# Reshaping an antibody against a hemerythrin-like protein

The starting design is an antibody Fv resting against the helices of a putative hemerythrin-like metal-binding domain-containing protein from Alphaproteobacteria. Every structure and binding verdict here is computed, with nothing measured.

Target: MTRLKWKDEYSVGDGEIDRQHQNLFSLIDRLEDHDLDASALAITFDKLDLYVGEHFADEEEKLIACNYDDLDAHIRQHNEFRDWLNTAKESFKSANEANMSIGSNVHDFLRDWLLSHILTADQAYKDWINK

Starting design: VH: EVKLLESGGGLVKPGGSLKLSCTASGITVELYIMSWVRQIPEKRLEWVASITQDGSTHYPDSVAGRFTISRDNVRNILYLQMSSLRSEDTALYYCARGFDMDYWGQGTLVTVSS VL: DIVMTQAAFSNPVTLGTSASISCRSTKSLLESNGDGDLYWYLQKPGQSPQLLIYQVSKLASGVPNRFSSSGSGTDFTLRISRVEAEDVGVYYCAQRVGFSITFGGGTKLEIK

Computed backbone of the complex, before any changes:
């Protein structure tokens, strides 16, 4: 129901990463699109998983390049999220029914996680990548 | 910075085989969807293979069963094994990074001719 | 099978004026059940293709905002508001459905 709205305070000062964050919010919003059936929701979930993986890789490579001192903790957060996403993806693919409620619960968790991650962990690296 | 460098192209007779390589730097190929796309001279681009982060592979019908995409995660190299080559496989072969193919190499030319 | 149709040449344009390049698909993004996507690539003379537009209308990193793209269903348009000499090349549209991607035949931008 509630769509994510990008705010300037979410910026980490890197235009490429900010664009990727906005794209991820857009993909997360599609999980509550009432025009999508169960098959289309599964495909949207797969697309989100692929984009998240590539976003985390890009972000981590930037942090490696600047020798970010809390890199290991940041990568652990990314790995924990990816493990959860893989588990949710497999559970969703196993479902034999057109049960749209699972998409709504996933949307709320993903939105809240991503926003919290941007406002805390990603803000912590802001001065490192923007020197 | 991302850099993709294809190699292994050349002249081969119909029915022959070639293995193309794409050496990557500035990225870890295992972490991205990687693809091969070919450009037939004076014709449009054609996607020919993709490999996902989990190792799943995908091909169009035009090359299925003849081409195999693979990677060496230790050396950070993407491969395209081509077999049963035909004259219509003559093309410049590019490797490309990502679901949206946002970085491309310079290509390596494969010529299939008697 | 998806066919992406483009005219081989644009209408010639004067530097500093606008240009439009059309693309039509035999499979609608609406019929793709959410897995379809539309791209635009530019291949400058002697270069490999470069991504301009993804997800119908989103600019790729580093692409100037004088480029825009719109459309839905089967019909799509790339617009260049102030054509510059560096914009010369062949513009390809492409449609992805799942992992399958199909390119158009390309439209060569001509400048008077």
């Amino acid at each position: 129901m509630t769509r994510l709205k990008w705010k300037d305070e979410y910026s980490v000062g890197d235009g490429e990463i900010d664009r990727q964050h906005q794209n991820l919010f857009s993909l997360i919003d599609r999980l509550e699109d009432h025009d999508l059936d169960a098959s289309a929701l599964a495909i949207t979930f797969d697309k989100l998983d692929l984009y998240v993986g590539e976003h985390f890789a890009d972000e981590e490579e930037k942090l490696i390049a600047c020798n970010y001192d809390d890199l290991d903790a940041h990568i652990r957060q990314h790995n924990e999220f990816r493990d959860w996403l893989n588990t949710a993806k497999e559970s969703f693919k196993s479902a034999n029914e057109a049960n749209m409620s699972i998409g709504s619960n996933v949307h709320d968790f993903l939105r809240d996680w991503l926003l919290s991650h941007i406002l805390t962990a990603d803000q912590a690296y802001k001065d490192w990548i923007n020197k | 910075e991302v850099k993709l460098l294809e190699s292994g192209g050349g002249l081969v007779k119909p029915g022959g085989s070639l293995k193309l390589s794409c050496t990557a730097s500035g990225i870890t190929v295992e972490l991205y969807i990687m693809s091969w796309v070919r450009q037939i001279p004076e014709k449009r681009l054609e996607w020919v293979a993709s490999i996902t982060q989990d190792g799943s592979t995908h091909y169009p019908d035009s090359v299925a069963g003849r081409f195999t995409i693979s990677r060496d995660n230790v050396r950070n190299i993407l491969y395209l094994q081509m077999s049963s080559l035909r004259s219509e496989d003559t093309a410049l072969y590019y490797c490309a990074r990502g679901f949206d193919m946002d970085y491309w190499g310079q290509g390596t030319l494969v010529t299939v001719s008697s | 099978d998806i066919v992406m149709t483009q005219a081989a040449f644009s209408n010639p344009v004067t530097l500093g004026t606008s240009a439009s390049i059309s693309c039509r698909s035999t499979k609608s993004l609406l019929e793709s059940n959410g897995d379809g996507d539309l791209y635009w690539y530019l291949q400058k003379p002697g270069q490999s293709p470069q991504l301009l537009i993804y997800q119908v209308s989103k600019l790729a990193s580093g692409v100037p905002n004088r480029f825009s793209s719109s459309g839905s269903g089967t019909d799509f348009t790339l617009r260049i508001s102030r054509v510059e000499a560096e914009d010369v090349g062949v513009y390809y549209c492409a449609q992805r459905v799942g992992f399958s991607i199909t390119f158009g035949g390309g439209t060569k931008l001509e400048i008077k």

Numbering is sequential along each chain. Heavy L31, Y32, I33, Q53, R97, F99 and D100 cover the target helix running from K47 to D58. Light F99 leans on target L50, while light Y54 and Q55 reach target N23. Each round makes swaps in the reference, the best design so far.

## Round 1

What comes of heavy Y32H + light G36P? Y32 lies against target E54 and hydrogen-bonds to D58, while G36 has no lasting contact.

The model finds binding about as likely as before, so the reference stays. Histidine hydrogen-bonds to target E54 and E61, and proline finds no steady partner. One set of polar contacts seems to replace another.

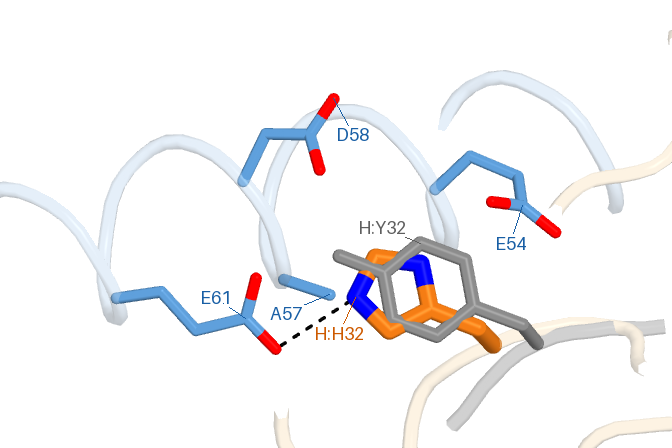
Heavy Y32H near target E54, A57, D58 and E61, with old side chains in gray, new ones in orange and the target in blue. In every panel, a dashed line is a polar contact in that particular model; a bond that most other predictions lack is treated as absent in the text.

## Round 2

Does one hydroxyl matter, in heavy F99Y? The phenylalanine rests on target K47 and Y51, and its backbone hydrogen-bonds to E54.

By the model, this design is more likely to bind, and it becomes the reference. Tyrosine keeps the backbone bond and sits on target L50 and Y51, while light N33 and G34 gain bonds to target S39 and K47. The hydroxyl has no evident partner, so the benefit may come from subtle reseating.

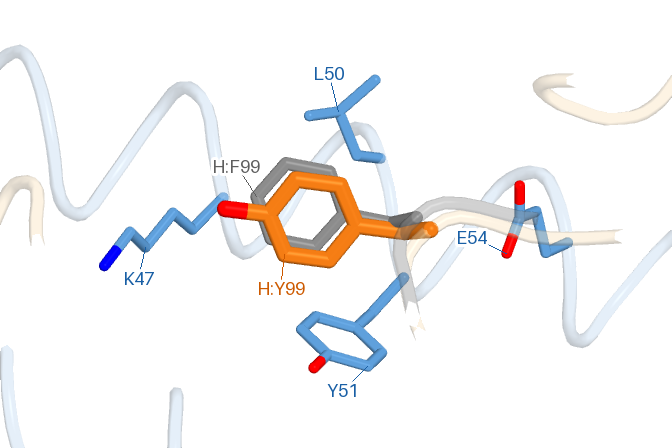
Heavy F99Y with target K47, L50, Y51 and E54.

## Round 3

How does heavy G26K + light Y54S fare? G26 grazes target E61, and Y54, a framework residue, lies against target N23.

Predicted binding becomes far less likely, and both swaps are dropped. Lysine only brushes E61 and serine hardly reaches N23. Hydrogen bonds to target E61, S39 and S26 vanish elsewhere, which may explain the decline, though either swap could be responsible.

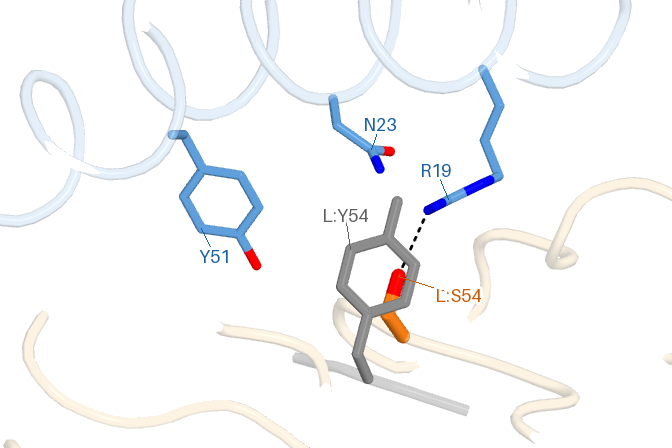
Light Y54S beside target R19, N23 and Y51.

## Round 4

What about light G36S + V56D + K58N? G36 bonds through its backbone to target K47, V56 has no regular partner, and K58 hydrogen-bonds to target S26.

The variant is much less likely to bind, by the model, and is set aside. It cannot be placed with confidence, so no new contacts can be read. Altered loop shape or a more negative charge could contribute.

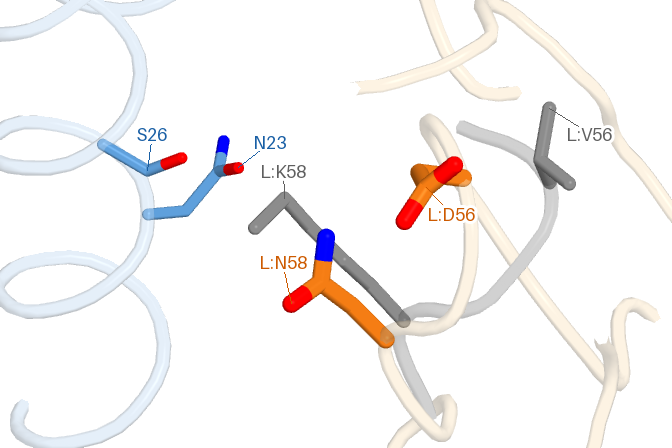
Light K58N and V56D near target N23 and S26.

## Round 5

What happens with light D37I alone? The aspartate forms a salt bridge with target K47.

The modelled chance of binding falls steeply, so D37 stays. No reliable pose emerges. Isoleucine cannot pair with lysine's charge, and its branched, oily side chain probably suits this polar spot poorly.

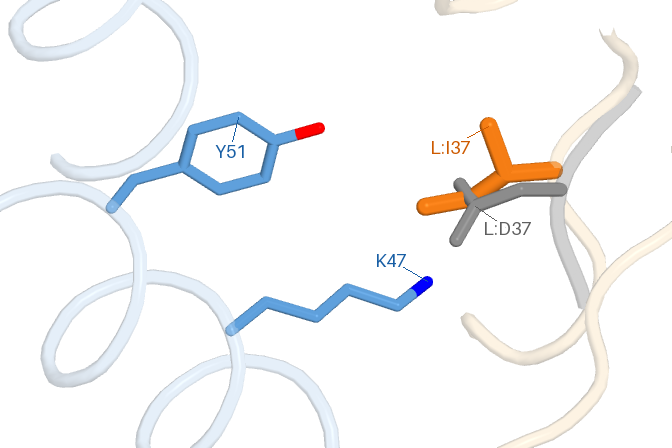
Light D37I with target K47 and Y51.

## Round 6

Where does heavy G26V + D100R + light G36Q lead? G26 skims target E61, D100 touches and hydrogen-bonds to target Y51, and G36 has its backbone bond to K47.

The model rates binding about equally likely, and the reference holds. The pose shifts: arginine pairs with target E16 and D58, valine meets E61, and glutamine has no lasting contact. Heavy R97 switches from D58 to E61, so these acids seem to be trading partners with little net gain.

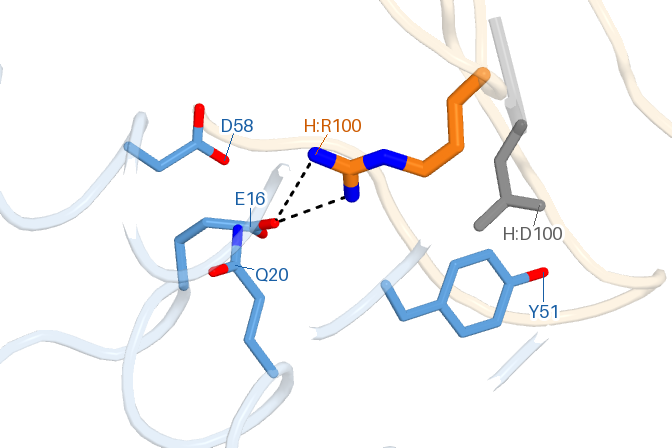
Heavy D100R among target E16, Q20, Y51 and D58.

## Round 7

What does light E31W + S32D do? Neither original residue, both in CDR-L1, has a steady hold on the target.

Binding is more likely, by the model, and both swaps carry forward. In a shifted pose, tryptophan lies across target S26, L27 and R30. Aspartate hydrogen-bonds to the target loop at D33 and H34, despite D33's like charge. A broad ring and a polar anchor plausibly widen the interface, though their shares cannot be separated.

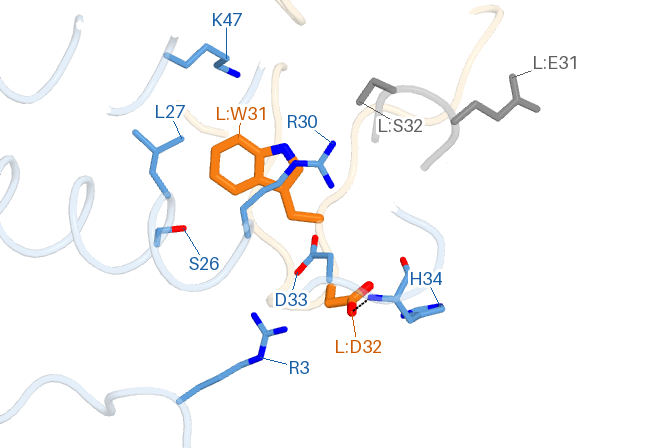
Light S32D and E31W with target S26, L27, R30, D33 and H34, the old binder overlaid on the new pose.

## Round 8

What follows from heavy R97Y + Y99N + light A60K? R97 pairs with target D58. Y99 covers target K47, L50 and Y51 and bonds to E54 through its backbone. A60 has no steady contact.

The predicted likelihood of binding is essentially unchanged, and the reference remains. Y97 finds no regular partner, N99 keeps only the backbone bond, and K60 grazes target E16. Light D37 loses its bridge as light G98 gains a backbone bond to K47. The contacts don't explain why so many losses are tolerated.

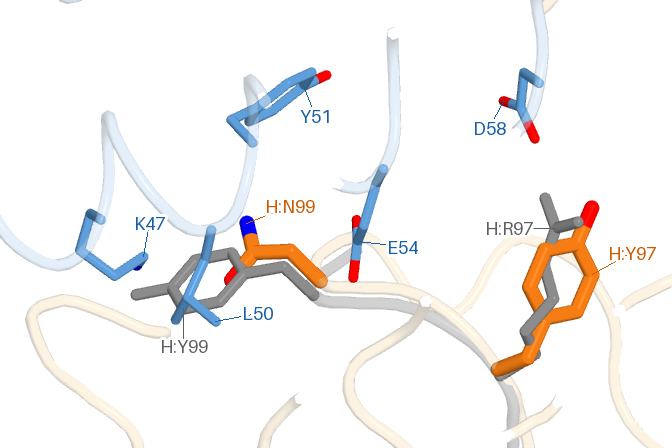
Heavy Y99N and R97Y with target K47, L50, Y51, E54 and D58.

## Round 9

How about heavy I33N + T52Y + Q53W? I33 touches target L50 and E54, with a backbone bond to E54. T52 rests on L50, and Q53 hydrogen-bonds to that leucine's backbone.

The model makes this design far less likely to bind, and it is discarded. Asparagine adds a bond to E54 but leaves L50, which both new rings touch. Lost nonpolar cover at position 33 may hurt, as may heavy D54 now sitting near like-charged target D49.

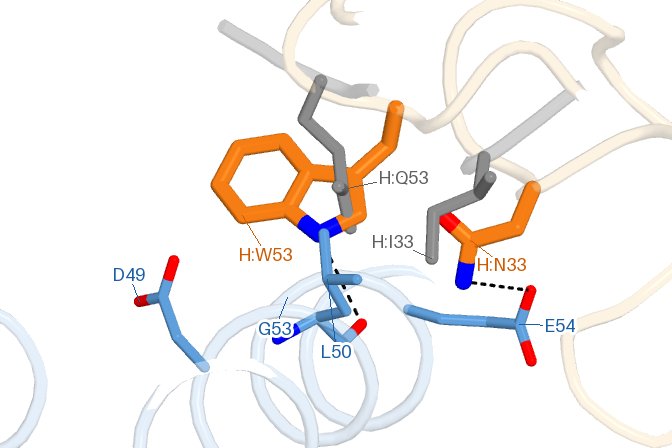
Heavy Q53W and I33N with target D49, L50, G53 and E54.

## Round 10

What results from heavy T52I + Q53W + light Y54W? T52 and Q53 both engage target L50, while Y54 touches and hydrogen-bonds to target N23.

Binding is less likely in the model, leaving the reference in place. I52 still meets L50, but W53 only skims the target. W54 lies on target R19 and N23 without the hydrogen bond. Heavy I33 and light Q55 lose contacts too, suggesting that the added bulk displaces neighbours.

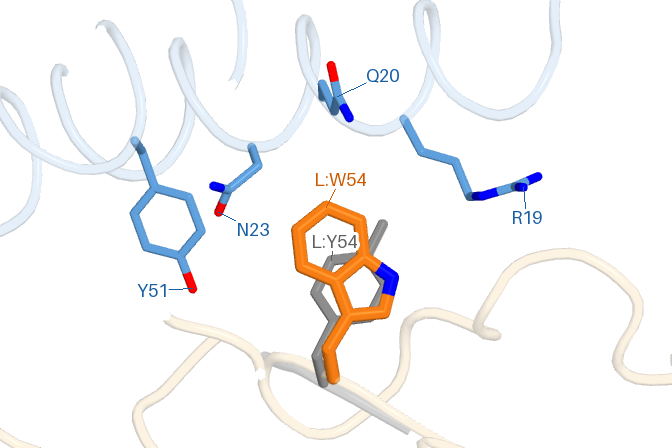
Light Y54W with target R19, Q20, N23 and Y51.

## Round 11

How does the design respond to heavy I33V + light Y54T + F99L? I33 and light F99 both touch target L50, I33 also holds E54, and Y54 bonds to N23.

The modelled chance of binding rises, making this the new reference. Valine keeps L50 and the backbone bond to E54, while threonine and leucine make only glancing contact. Light K58 now meets target Q22, and the light V97 backbone bonds to K47. Smaller side chains may let the surrounding loops settle closer.

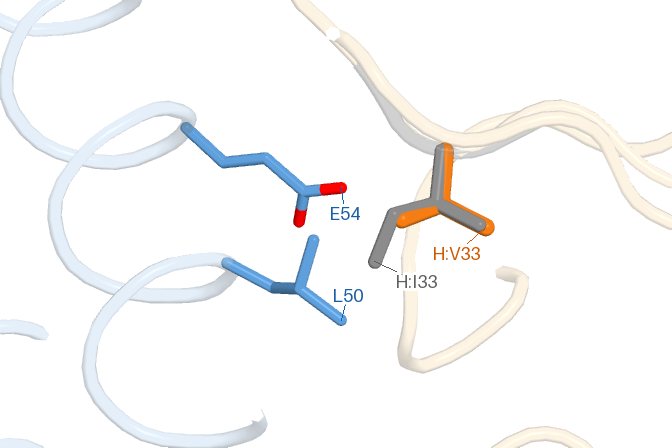
Heavy I33V against target L50 and E54.

## Round 12

What is the effect of light D37P + T54S? D37 pairs with target K47, and T54 brushes target N23 and Y51.

By the model, binding is much less likely, so neither swap is kept. Serine hydrogen-bonds to target R19 and N23, but proline scarcely reaches K47, and light Y39 loses its bond to Y51. Round 5 makes the loss of D37 the likelier cause, although serine 54 also featured in round 3's decline.

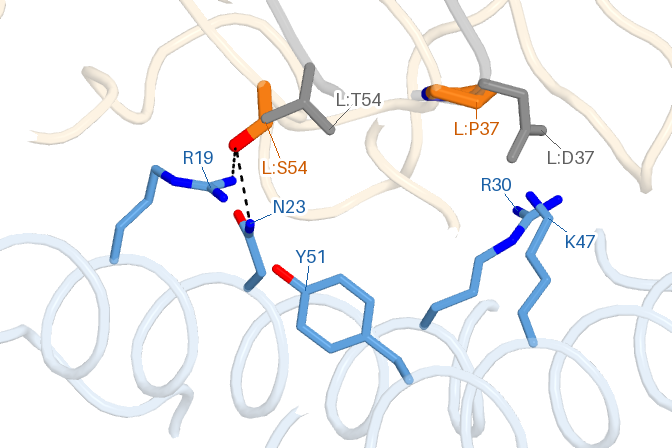
Light T54S and D37P with target R19, N23, K47 and Y51.

## Round 13

What if heavy Y99F + light W31E + D32S restores three starting residues? Y99 covers target K47, L50 and Y51, W31 spans S26, L27 and R30, and D32 engages R3, D33 and H34.

The variant is far less likely to bind, by the model, and the reference stands. The pose moves. Phenylalanine keeps most of tyrosine's contacts, but E31 and S32 hold nothing steadily, pointing to the lost CDR-L1 patch as the probable main cost.

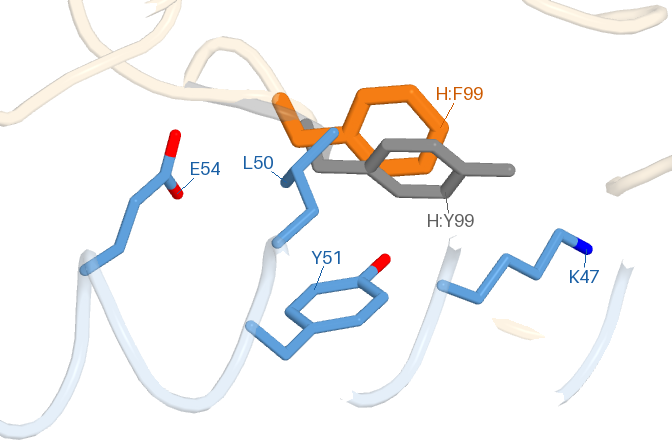
Heavy Y99F with target K47, L50, Y51 and E54.

## Round 14

What comes of heavy L31F + Y32F + light W31S? L31 touches target A57. Y32 lies along E54, A57 and D58, hydrogen-bonding to D58, and W31 covers S26, L27 and R30.

The predicted chance of binding drops sharply, and the swaps are left behind. The model settles on no dependable pose. Removing both a hydroxyl bond and a broad ring may loosen the two ends of the interface together.

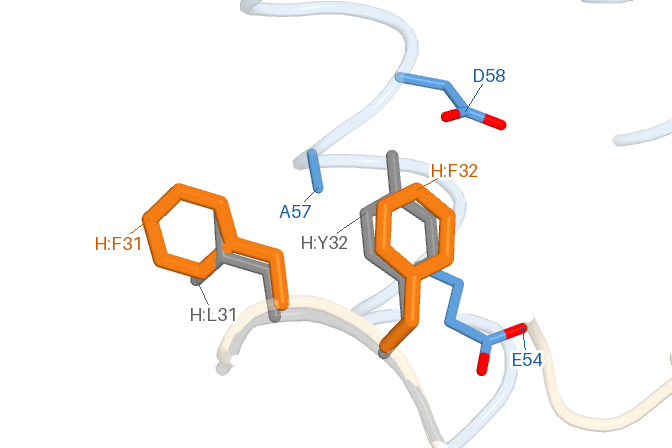
Heavy Y32F and L31F near target E54, A57 and D58, with the variant overlaid on the earlier design's pose.

## What this target wants

The best design comes from round 11 and carries heavy I33V + F99Y and light E31W + S32D + Y54T + F99L. By the model, it is far more likely to bind than the start, and its interface is confidently placed.

Final design: VH: EVKLLESGGGLVKPGGSLKLSCTASGITVELYVMSWVRQIPEKRLEWVASITQDGSTHYPDSVAGRFTISRDNVRNILYLQMSSLRSEDTALYYCARGYDMDYWGQGTLVTVSS VL: DIVMTQAAFSNPVTLGTSASISCRSTKSLLWDNGDGDLYWYLQKPGQSPQLLITQVSKLASGVPNRFSSSGSGTDFTLRISRVEAEDVGVYYCAQRVGLSITFGGGTKLEIK

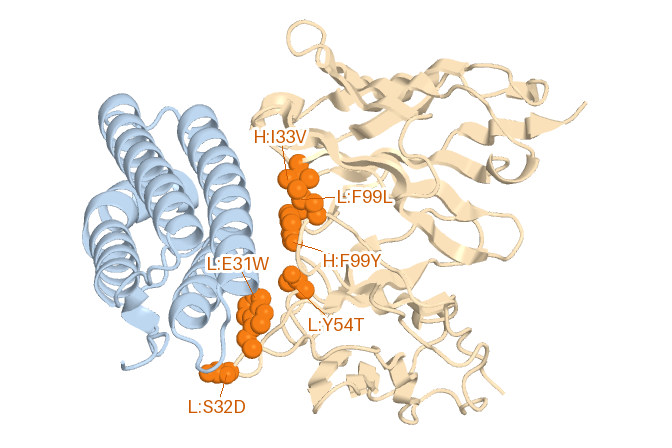
The whole final complex, with the target in pale blue, the binder in pale orange and side chains changed from the start as orange spheres.

The predictions favor a grip on two patches. Along the helix from target K47 to D58, they prefer a compact nonpolar residue at heavy 33 against L50, a hydrogen-bonding ring at heavy 32, and tyrosine over phenylalanine at heavy 99. The backbones of heavy 33 and 99 bond to E54, and light D37 offers K47 an acidic partner. On the second patch, they favor light W31 across target S26, L27 and R30, together with light D32 at R3, D33 and H34.

Heavy R97, Y99 and D100 all make contacts, yet each was replaced in some combination at no clear predicted cost. The predictions argue against replacing light D37 with a nonpolar residue or removing the W31 and D32 pair. Large rings at heavy 53 and serine at light 54 also look unpromising, though both were tested only alongside other swaps.